Q: What is the target, and what is set against it?

A: The target is HspR, a bacterial heat shock protein known as a repressor of heat shock genes; the chain shown may be one domain of it. The binder is an antibody Fv, a paired heavy-chain and light-chain variable domain. All structures and binding outcomes here are computed, not measured. Residues are numbered sequentially along each chain shown.

Target sequence: MCDYDEPLYLISVVAKILGVHPQTLRQYEKEGLIEPSRTDGKMRLYSQRDMDKIKTILRLTRDMGVNLAGVDIILRLKEKLDELDNLNKELQDALHKHSKNTKTPTKNLNTPTNFYELILFKK

Starting antibody: VH: EVQLVQSGAEVKKPGESLKISCKGSGYDFTDYYISWVRQMPGKGLEWMGFIDPYDSDTNYAPSFQGQVTISADKSISTAYLQWSSLKASDTAMYYCARIGGEISPLNLGSWGQGTLVTVSS VL: DIQMTQSPSSLSASVGDRVTITCRASQSVSKYLAWYQQKPGKAPKLLIYAASTLESGVPSRFSGSGSGTDFTLTISSLQPEDFATYYCQQMKSSPHTFGQGTKVEIK

Computed backbone of the complex, before any changes:
Amino acid sequence: MCDYDEPLYLISVVAKILGVHPQTLRQYEKEGLIEPSRTDGKMRLYSQRDMDKIKTILRLTRDMGVNLAGVDIILRLKEKLDELDNLNKELQDALHKHSKNTKTPTKNLNTPTNFYELILFKK
Amino acid sequence: EVQLVQSGAEVKKPGESLKISCKGSGYDFTDYYISWVRQMPGKGLEWMGFIDPYDSDTNYAPSFQGQVTISADKSISTAYLQWSSLKASDTAMYYCARIGGEISPLNLGSWGQGTLVTVSS
Amino acid sequence: DIQMTQSPSSLSASVGDRVTITCRASQSVSKYLAWYQQKPGKAPKLLIYAASTLESGVPSRFSGSGSGTDFTLTISSLQPEDFATYYCQQMKSSPHTFGQGTKVEIK
């Protein structure tokens, strides 16, 4: 199974698969929107993660009319959201392990936790 | 059809300079890396290095670093291998080959016919 | 640098024989291995890439297997046109090293 981050594809292959000119991909790199791997031998290779990122850029530009400056902002915001989502999962896992280690099946019987949940998720 | 056509055989003396060529056709020359491969008489294949013809970024095998120059002129779809001062030990067949293919970029699927370089006193 | 060692260096065989050539890498090259055939006075010809994928136009009697460090080229029933020298090459990392070659000769 190919690793999602393994650099496998030449620029010509990526361009053919995605229906773009190779110069478009070089421009995205120049603008800092993508950062394909370089081997120790300086060979530019794209991963599946790079391919999916380019698909997103193409959707934003071609389908939604976003200019490249807007695409850059959107990609940075998505990256931050992904970081926060991962942190949230790590915190939830840590809380689950702590609750399991204390052997309490209903830890919140006498806590104002429901009040904070009601405030955050009104309705 | 993808073709790599190399310059003709060369007979040289030690100390002379030389530049041999590899012209690609049937594809977009700047989209693919070009490798150079040496084969000494009666010996196996030796990888020398590659070039990205788009921006002329090069990579050399350690044993060839500083010994040869790999270059390209994308306006005429041609890659070059060059010596500033030939040695008798440079006598060999030299091949160019295109790195890649449609699915797997990690092969040498198209080869030039080779350029025989003979360096003798 | 990754060293590629082919075995045997040469072999003699008859038409119809099953021929097996091995290639060992000094460290893992995953599946980034190709096999080439070279006849005297000719450029090498790609047979197999990605360790086991047969190049278009190559007869099905050729097959490749392996991953990591140990790779095998097999010719299931040797034909007269298969007498040649065979090379493996890794392209995982620079330098993209070749094996020393295996010469297949008529018995």

Q: What does the site on the target look like?

A: It combines a loop from Glu6 to Leu10, helix residues including Ser12, Pro22 and Arg26, and a strand region from Arg38 to Leu45 with a turn at Asp40 and Gly41. Leu10 and Met43 offer greasy surface, Arg26, Arg38, Lys42 and Arg44 bring positive charge, and Glu6 and Asp40 bring negative charge. In the starting model, heavy-chain Tyr33 and Phe50 cover Met43, heavy-chain Asp52 and Asp57 pair with target arginines, and light-chain Tyr32 reaches Glu6 and Leu8.

Q: The first variant carries the heavy-chain swap L106R. Leu106, in CDR-H3, only grazes the target's Met43. What does arginine do there?

A: Computed binding goes up, and this variant becomes the parent sequence. Arg106 forms a salt bridge with the target's Glu6 and a hydrogen bond to the backbone of Pro7. The likely reason is charge: a positive side chain suits an acidic neighbor better than leucine does.

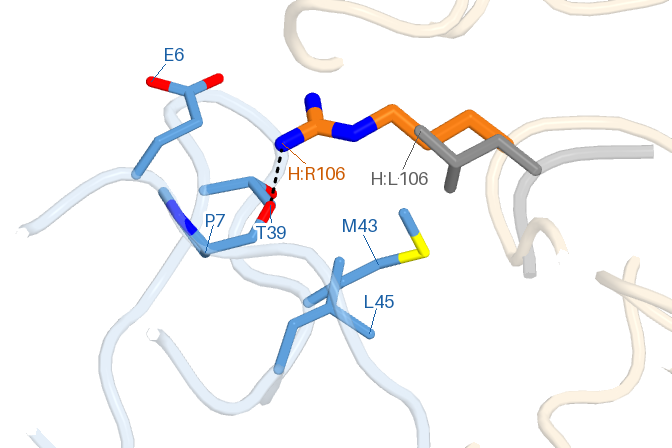
Heavy-chain L106R, with the old side chain in gray, the new one in orange and target residues Glu6, Pro7, Thr39, Met43 and Leu45 in blue. Throughout, dashed lines are the polar contacts of just the one model drawn; some don't hold up in repeat predictions, and the text doesn't count them.

Q: Next comes heavy-chain Y54L. In the parent sequence, Tyr54 of CDR-H2 hydrogen-bonds to the target's Gln23 and lies against Arg26. Can leucine replace it?

A: Here computed binding goes down, so the parent sequence stays. Leu54 still rests against Arg26, but the bond to Gln23 is gone. Leucine has no polar group in its side chain to replace tyrosine's hydroxyl, which probably accounts for some of the loss.

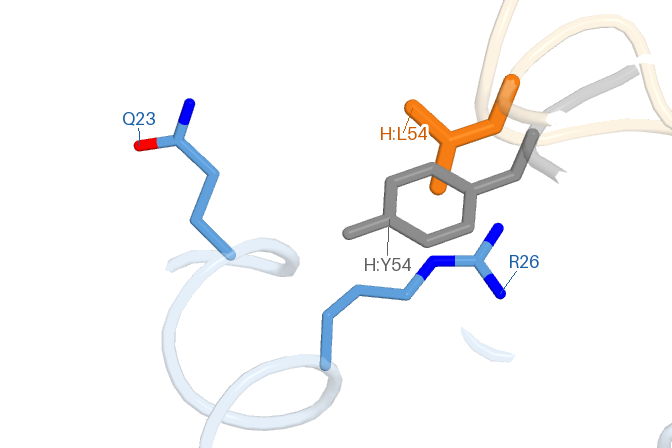
Heavy-chain Y54L beside target residues Gln23 and Arg26.

Q: What follows from the heavy-chain swap Y33R? Tyr33, in CDR-H1, covers the target's Leu10, Met43 and Arg44, and its side chain hydrogen-bonds to the backbone of Arg44.

A: Computed binding goes down sharply, and the parent sequence is kept. The model finds no reliable placement for Arg33, so its contacts can't be read. A plausible reason is that arginine gives up the aromatic ring and sets a positive charge near the target's own Arg44.

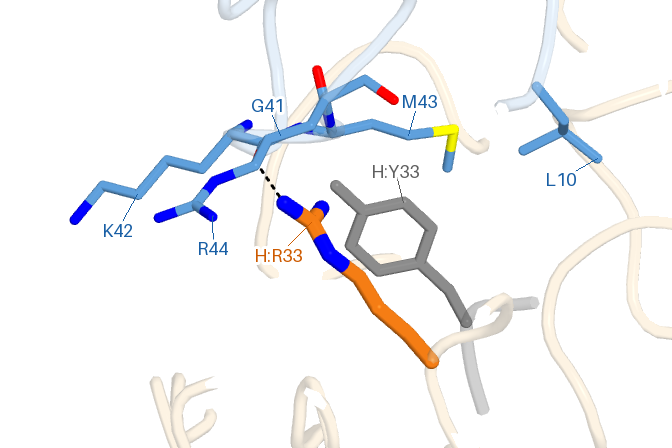
Heavy-chain Y33R with target residues Leu10, Gly41, Lys42, Met43 and Arg44.

Q: The heavy-chain swap D52E keeps the charge and lengthens the side chain. Asp52, in CDR-H2, forms salt bridges with the target's Arg26 and Arg44. Does the extra length matter?

A: There is almost no change in computed binding, and the parent sequence stays as it is. Glu52 pairs with the same two arginines. The shared negative charge probably explains why the two residues look interchangeable here.

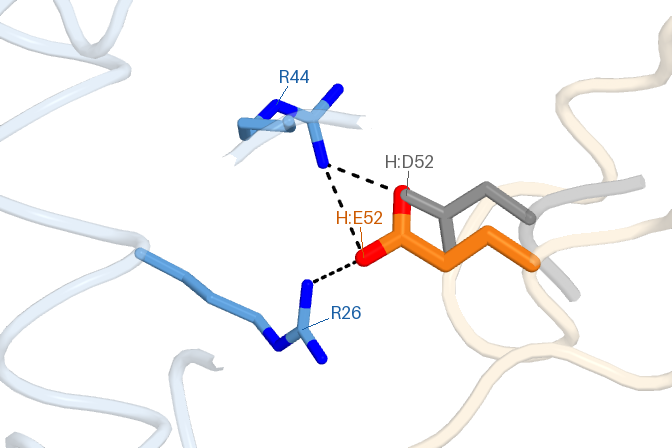
Heavy-chain D52E facing target residues Arg26 and Arg44.

Q: Another variant joins two heavy-chain swaps in CDR-H3, I99F and I103L. Ile99 lies against the target's Met43, while Ile103 just brushes Val13. How does the pair fare?

A: The pair sends computed binding down, and the parent sequence holds. Phe99 still covers Met43 and Leu103 still only brushes Val13, so the contacts don't explain the drop. Nor can it be assigned to either swap.

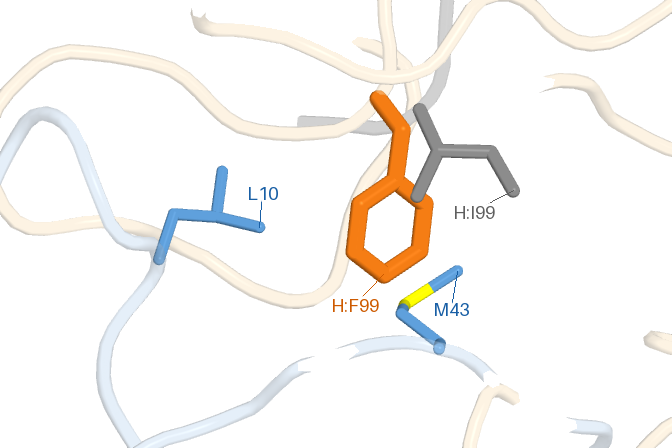
Heavy-chain I99F near target residues Leu10 and Met43.

Q: Two heavy-chain swaps in CDR-H2 come together next, F50W and D55Q. Phe50 covers the target's Lys42 and Met43, and Asp55 forms a salt bridge with Arg44. What does the combination do?

A: It takes computed binding down, leaving the parent sequence in place. Trp50 keeps both contacts and adds Gly41, while Gln55 has only a hydrogen bond to Arg44. Nearby, heavy-chain Asp52 loses its salt bridge with Arg26, and light-chain Ser94 and His96 gain hydrogen bonds to Asp40. Losing a negative charge beside Arg44 may contribute, but the two swaps can't be separated.

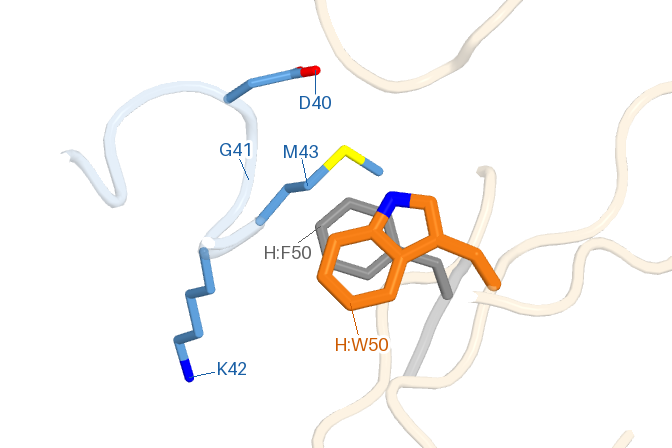
Heavy-chain F50W with target residues Asp40, Gly41, Lys42 and Met43.

Q: Now heavy-chain I103F is tried alone. Ile103 has only that slight touch on the target's Val13. Does a larger aromatic side chain find more to hold?

A: Computed binding stays about level, and the parent sequence doesn't change. Phe103 has no steady contact with the target, and the salt bridge between heavy-chain Asp55 and Arg44 drops out of the model. With so little contact before or after, this position probably has little direct influence.

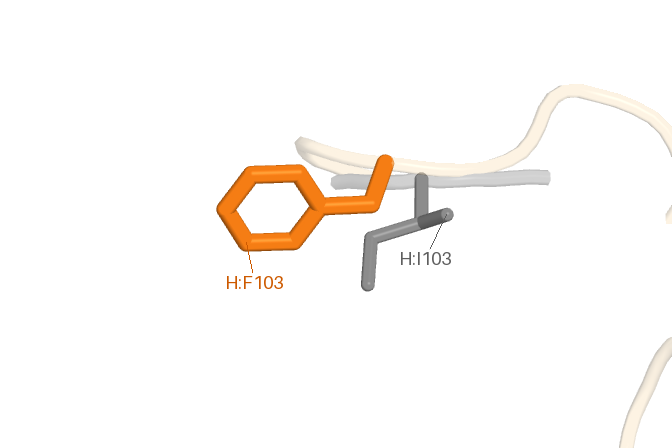
Heavy-chain I103F, with no target residue close enough to be drawn.

Q: What about heavy-chain G100M? Gly100, in CDR-H3, comes only marginally near the target's Leu10, and methionine would offer a much larger greasy side chain.

A: Down goes computed binding, and the parent sequence remains. Met100 touches Leu10 no more than glycine did. Heavy-chain Arg106 gains contacts with Leu8 and Leu10, but heavy-chain Asp31 and Tyr32 lose theirs with Ser12, and Tyr32 also leaves Leu10. The added bulk probably disturbs its neighbors without earning a contact of its own.

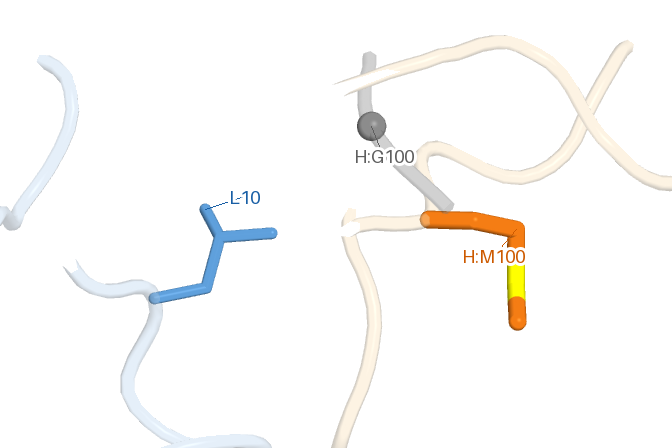
Heavy-chain G100M beside target residue Leu10.

Q: The next variant changes both chains, with heavy-chain D31G and light-chain S93F. Asp31, in CDR-H1, lies against the target's Ile11, Ser12 and Pro22; Ser93, in CDR-L3, lies against Asp40. What is the joint effect?

A: Computed binding goes up, and both swaps enter the parent sequence. Gly31 now hydrogen-bonds to Ser12 through its own backbone, and Phe93 still lies against Asp40. Light-chain Ser94 gains contact with Lys42, while heavy-chain Asp55 loses its salt bridge with Arg44. Phenylalanine's larger surface might help, as might removing Asp31's charge, but the variant doesn't show which swap matters.

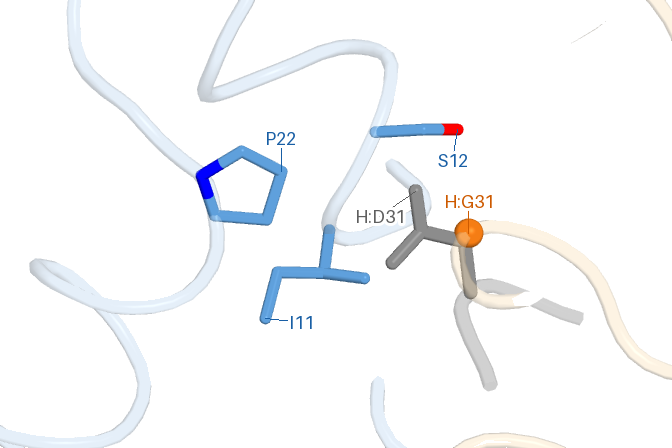
Heavy-chain D31G with target residues Ile11, Ser12 and Pro22.

Q: Two light-chain swaps follow, Y32M and S94Q. Tyr32, in CDR-L1, hydrogen-bonds to the target's Glu6. Ser94, in CDR-L3, pairs backbone to backbone with Asp40 and lies against Gly41 and Lys42. Can both be replaced at once?

A: Computed binding drops steeply, and the parent sequence is retained. Neither Met32 nor Gln94 is placed reliably by the model. Methionine lacks the hydroxyl that tyrosine has, a possible factor, but the swaps were made together and the blame can't be divided.

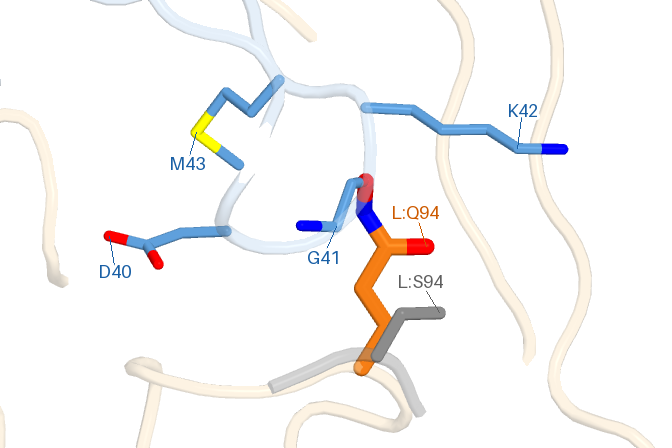
Light-chain S94Q near target residues Asp40, Gly41, Lys42 and Met43.

Q: Light-chain S94A tests the same CDR-L3 position alone. Ser94 still has its backbone pairing with the target's Asp40 and its contacts with Gly41 and Lys42. Is the serine hydroxyl needed?

A: Computed binding is essentially unchanged, so the parent sequence stands. Ala94 keeps every one of those contacts. The hydroxyl therefore appears dispensable, probably because the hydrogen bonding here runs through the backbone.

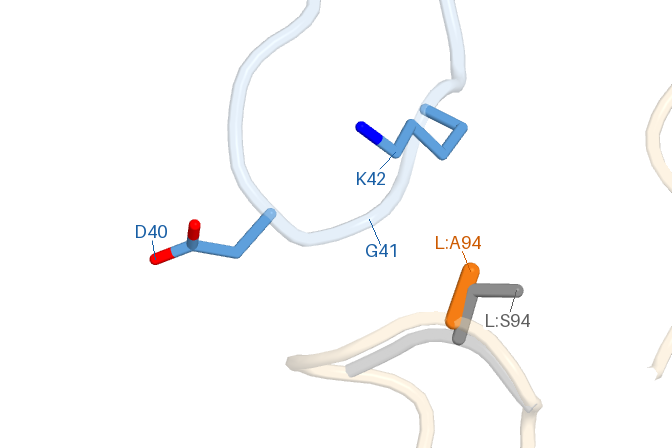
Light-chain S94A with target residues Asp40, Gly41 and Lys42.

Q: What does light-chain K92D change? Lys92, in CDR-L3, pairs backbone to backbone with the target's Gly41, and the swap reverses its side chain's charge.

A: Up goes computed binding, and the variant becomes the parent sequence. Asp92 keeps the backbone pairing, although heavy-chain Gly31 loses its hydrogen bond to Ser12. No new side-chain contact explains the gain; a negative charge may simply suit a site rich in arginine and lysine better than a positive one.

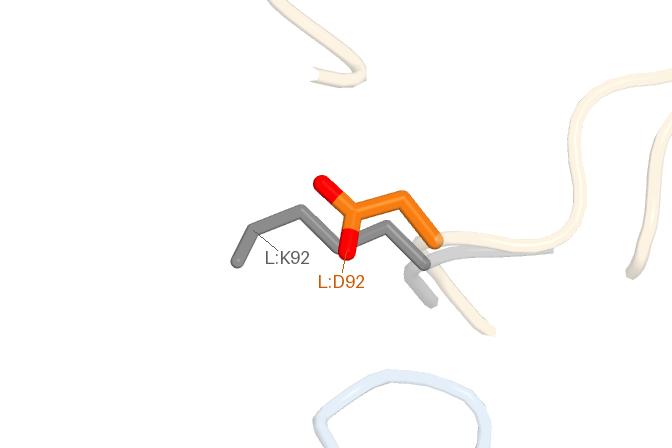
Light-chain K92D, with no target residue close enough to be drawn.

Q: Heavy-chain Y33W and F50G are then swapped together. Tyr33 covers the target's Leu10 and Met43 and hydrogen-bonds to the backbone of Arg44, while Phe50 covers Lys42 and Met43. What becomes of this central patch?

A: Computed binding falls severely, and the parent sequence is kept. The model can't settle either new residue against the target. Glycine has no side chain to cover Met43, which is a likely part of the problem, but the share due to Trp33 is unknown.

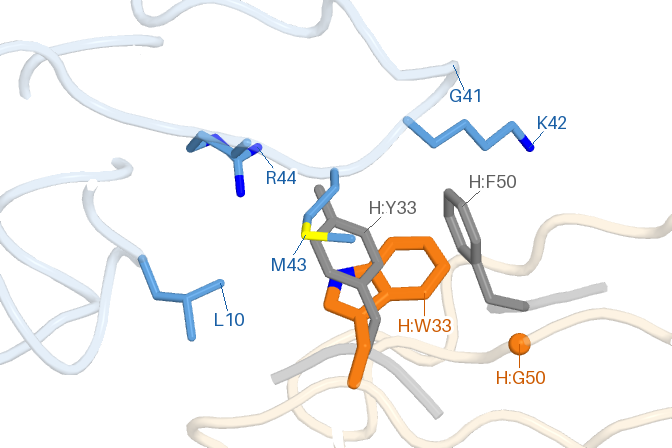
Heavy-chain Y33W and F50G with target residues Leu10, Gly41, Lys42, Met43 and Arg44.

Q: Finally, light-chain Y32K puts a positive charge where Tyr32 hydrogen-bonds to the target's Glu6. Is a salt bridge a better answer to that acid?

A: Computed binding goes down, and the parent sequence stays. Lys32 does form the salt bridge with Glu6, and heavy-chain Asp52 and Glu102 gain salt bridges with Arg26 and Lys16, while heavy-chain Asp28 loses its hydrogen bond to Ser12. The added charge pairs evidently don't make up for the loss of tyrosine, perhaps because lysine has no aromatic ring.

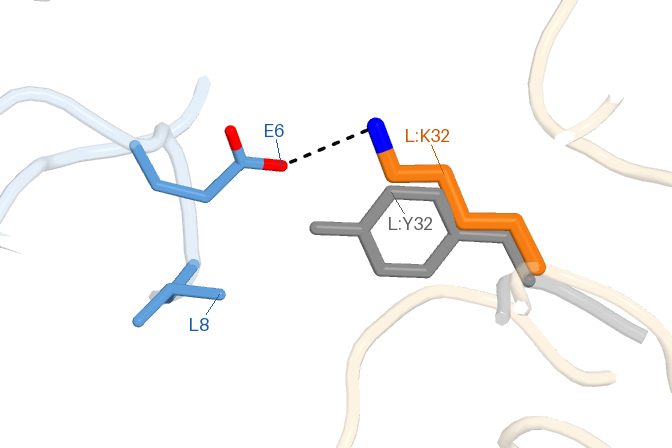
Light-chain Y32K beside target residues Glu6 and Leu8.

Q: Which design is the overall best?

A: It is the parent sequence carrying heavy-chain L106R and D31G with light-chain S93F and K92D. Its computed binding is far above that of the starting antibody, though whether it binds in reality is unknown.

Final antibody: VH: EVQLVQSGAEVKKPGESLKISCKGSGYDFTGYYISWVRQMPGKGLEWMGFIDPYDSDTNYAPSFQGQVTISADKSISTAYLQWSSLKASDTAMYYCARIGGEISPRNLGSWGQGTLVTVSS VL: DIQMTQSPSSLSASVGDRVTITCRASQSVSKYLAWYQQKPGKAPKLLIYAASTLESGVPSRFSGSGSGTDFTLTISSLQPEDFATYYCQQMDFSPHTFGQGTKVEIK

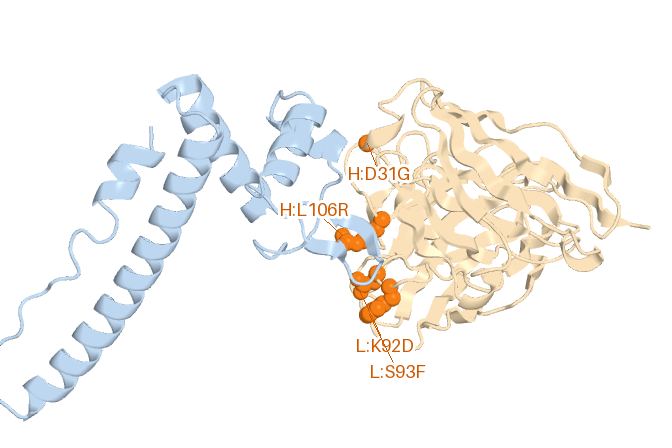
The whole final complex, with the target in pale blue, the binder in pale orange and the side chains that differ from the start as orange spheres.

Q: What does this target want from a binder?

A: The predictions favor an aromatic center. Heavy-chain Tyr33 belongs over Leu10 and Met43, where arginine is heavily penalized and tryptophan fails alongside F50G. Heavy-chain Phe50 covers Met43 and Lys42; both of its replacements do worse, though always with a second swap. Heavy-chain Tyr54 is preferred to leucine beside Arg26, and light-chain Tyr32 to lysine beside Glu6.

Around that center, charge should answer charge. An acid suits heavy-chain position 52, whether aspartate or glutamate, and heavy-chain Asp57 pairs with Arg38 in the final model. Arginine is favored at heavy-chain 106, near Glu6 and Pro7, and aspartate is favored over lysine at light-chain 92. At light-chain 94, serine and alanine serve equally well, while glutamine is tested only in a failing pair. Glycine at heavy-chain 31 and phenylalanine at light-chain 93 are favored as a pair, with their separate values unknown.

What to avoid is a positive charge at heavy-chain 33, bulk at heavy-chain 100, and the assumption that a new salt bridge always repays the loss of an aromatic side chain.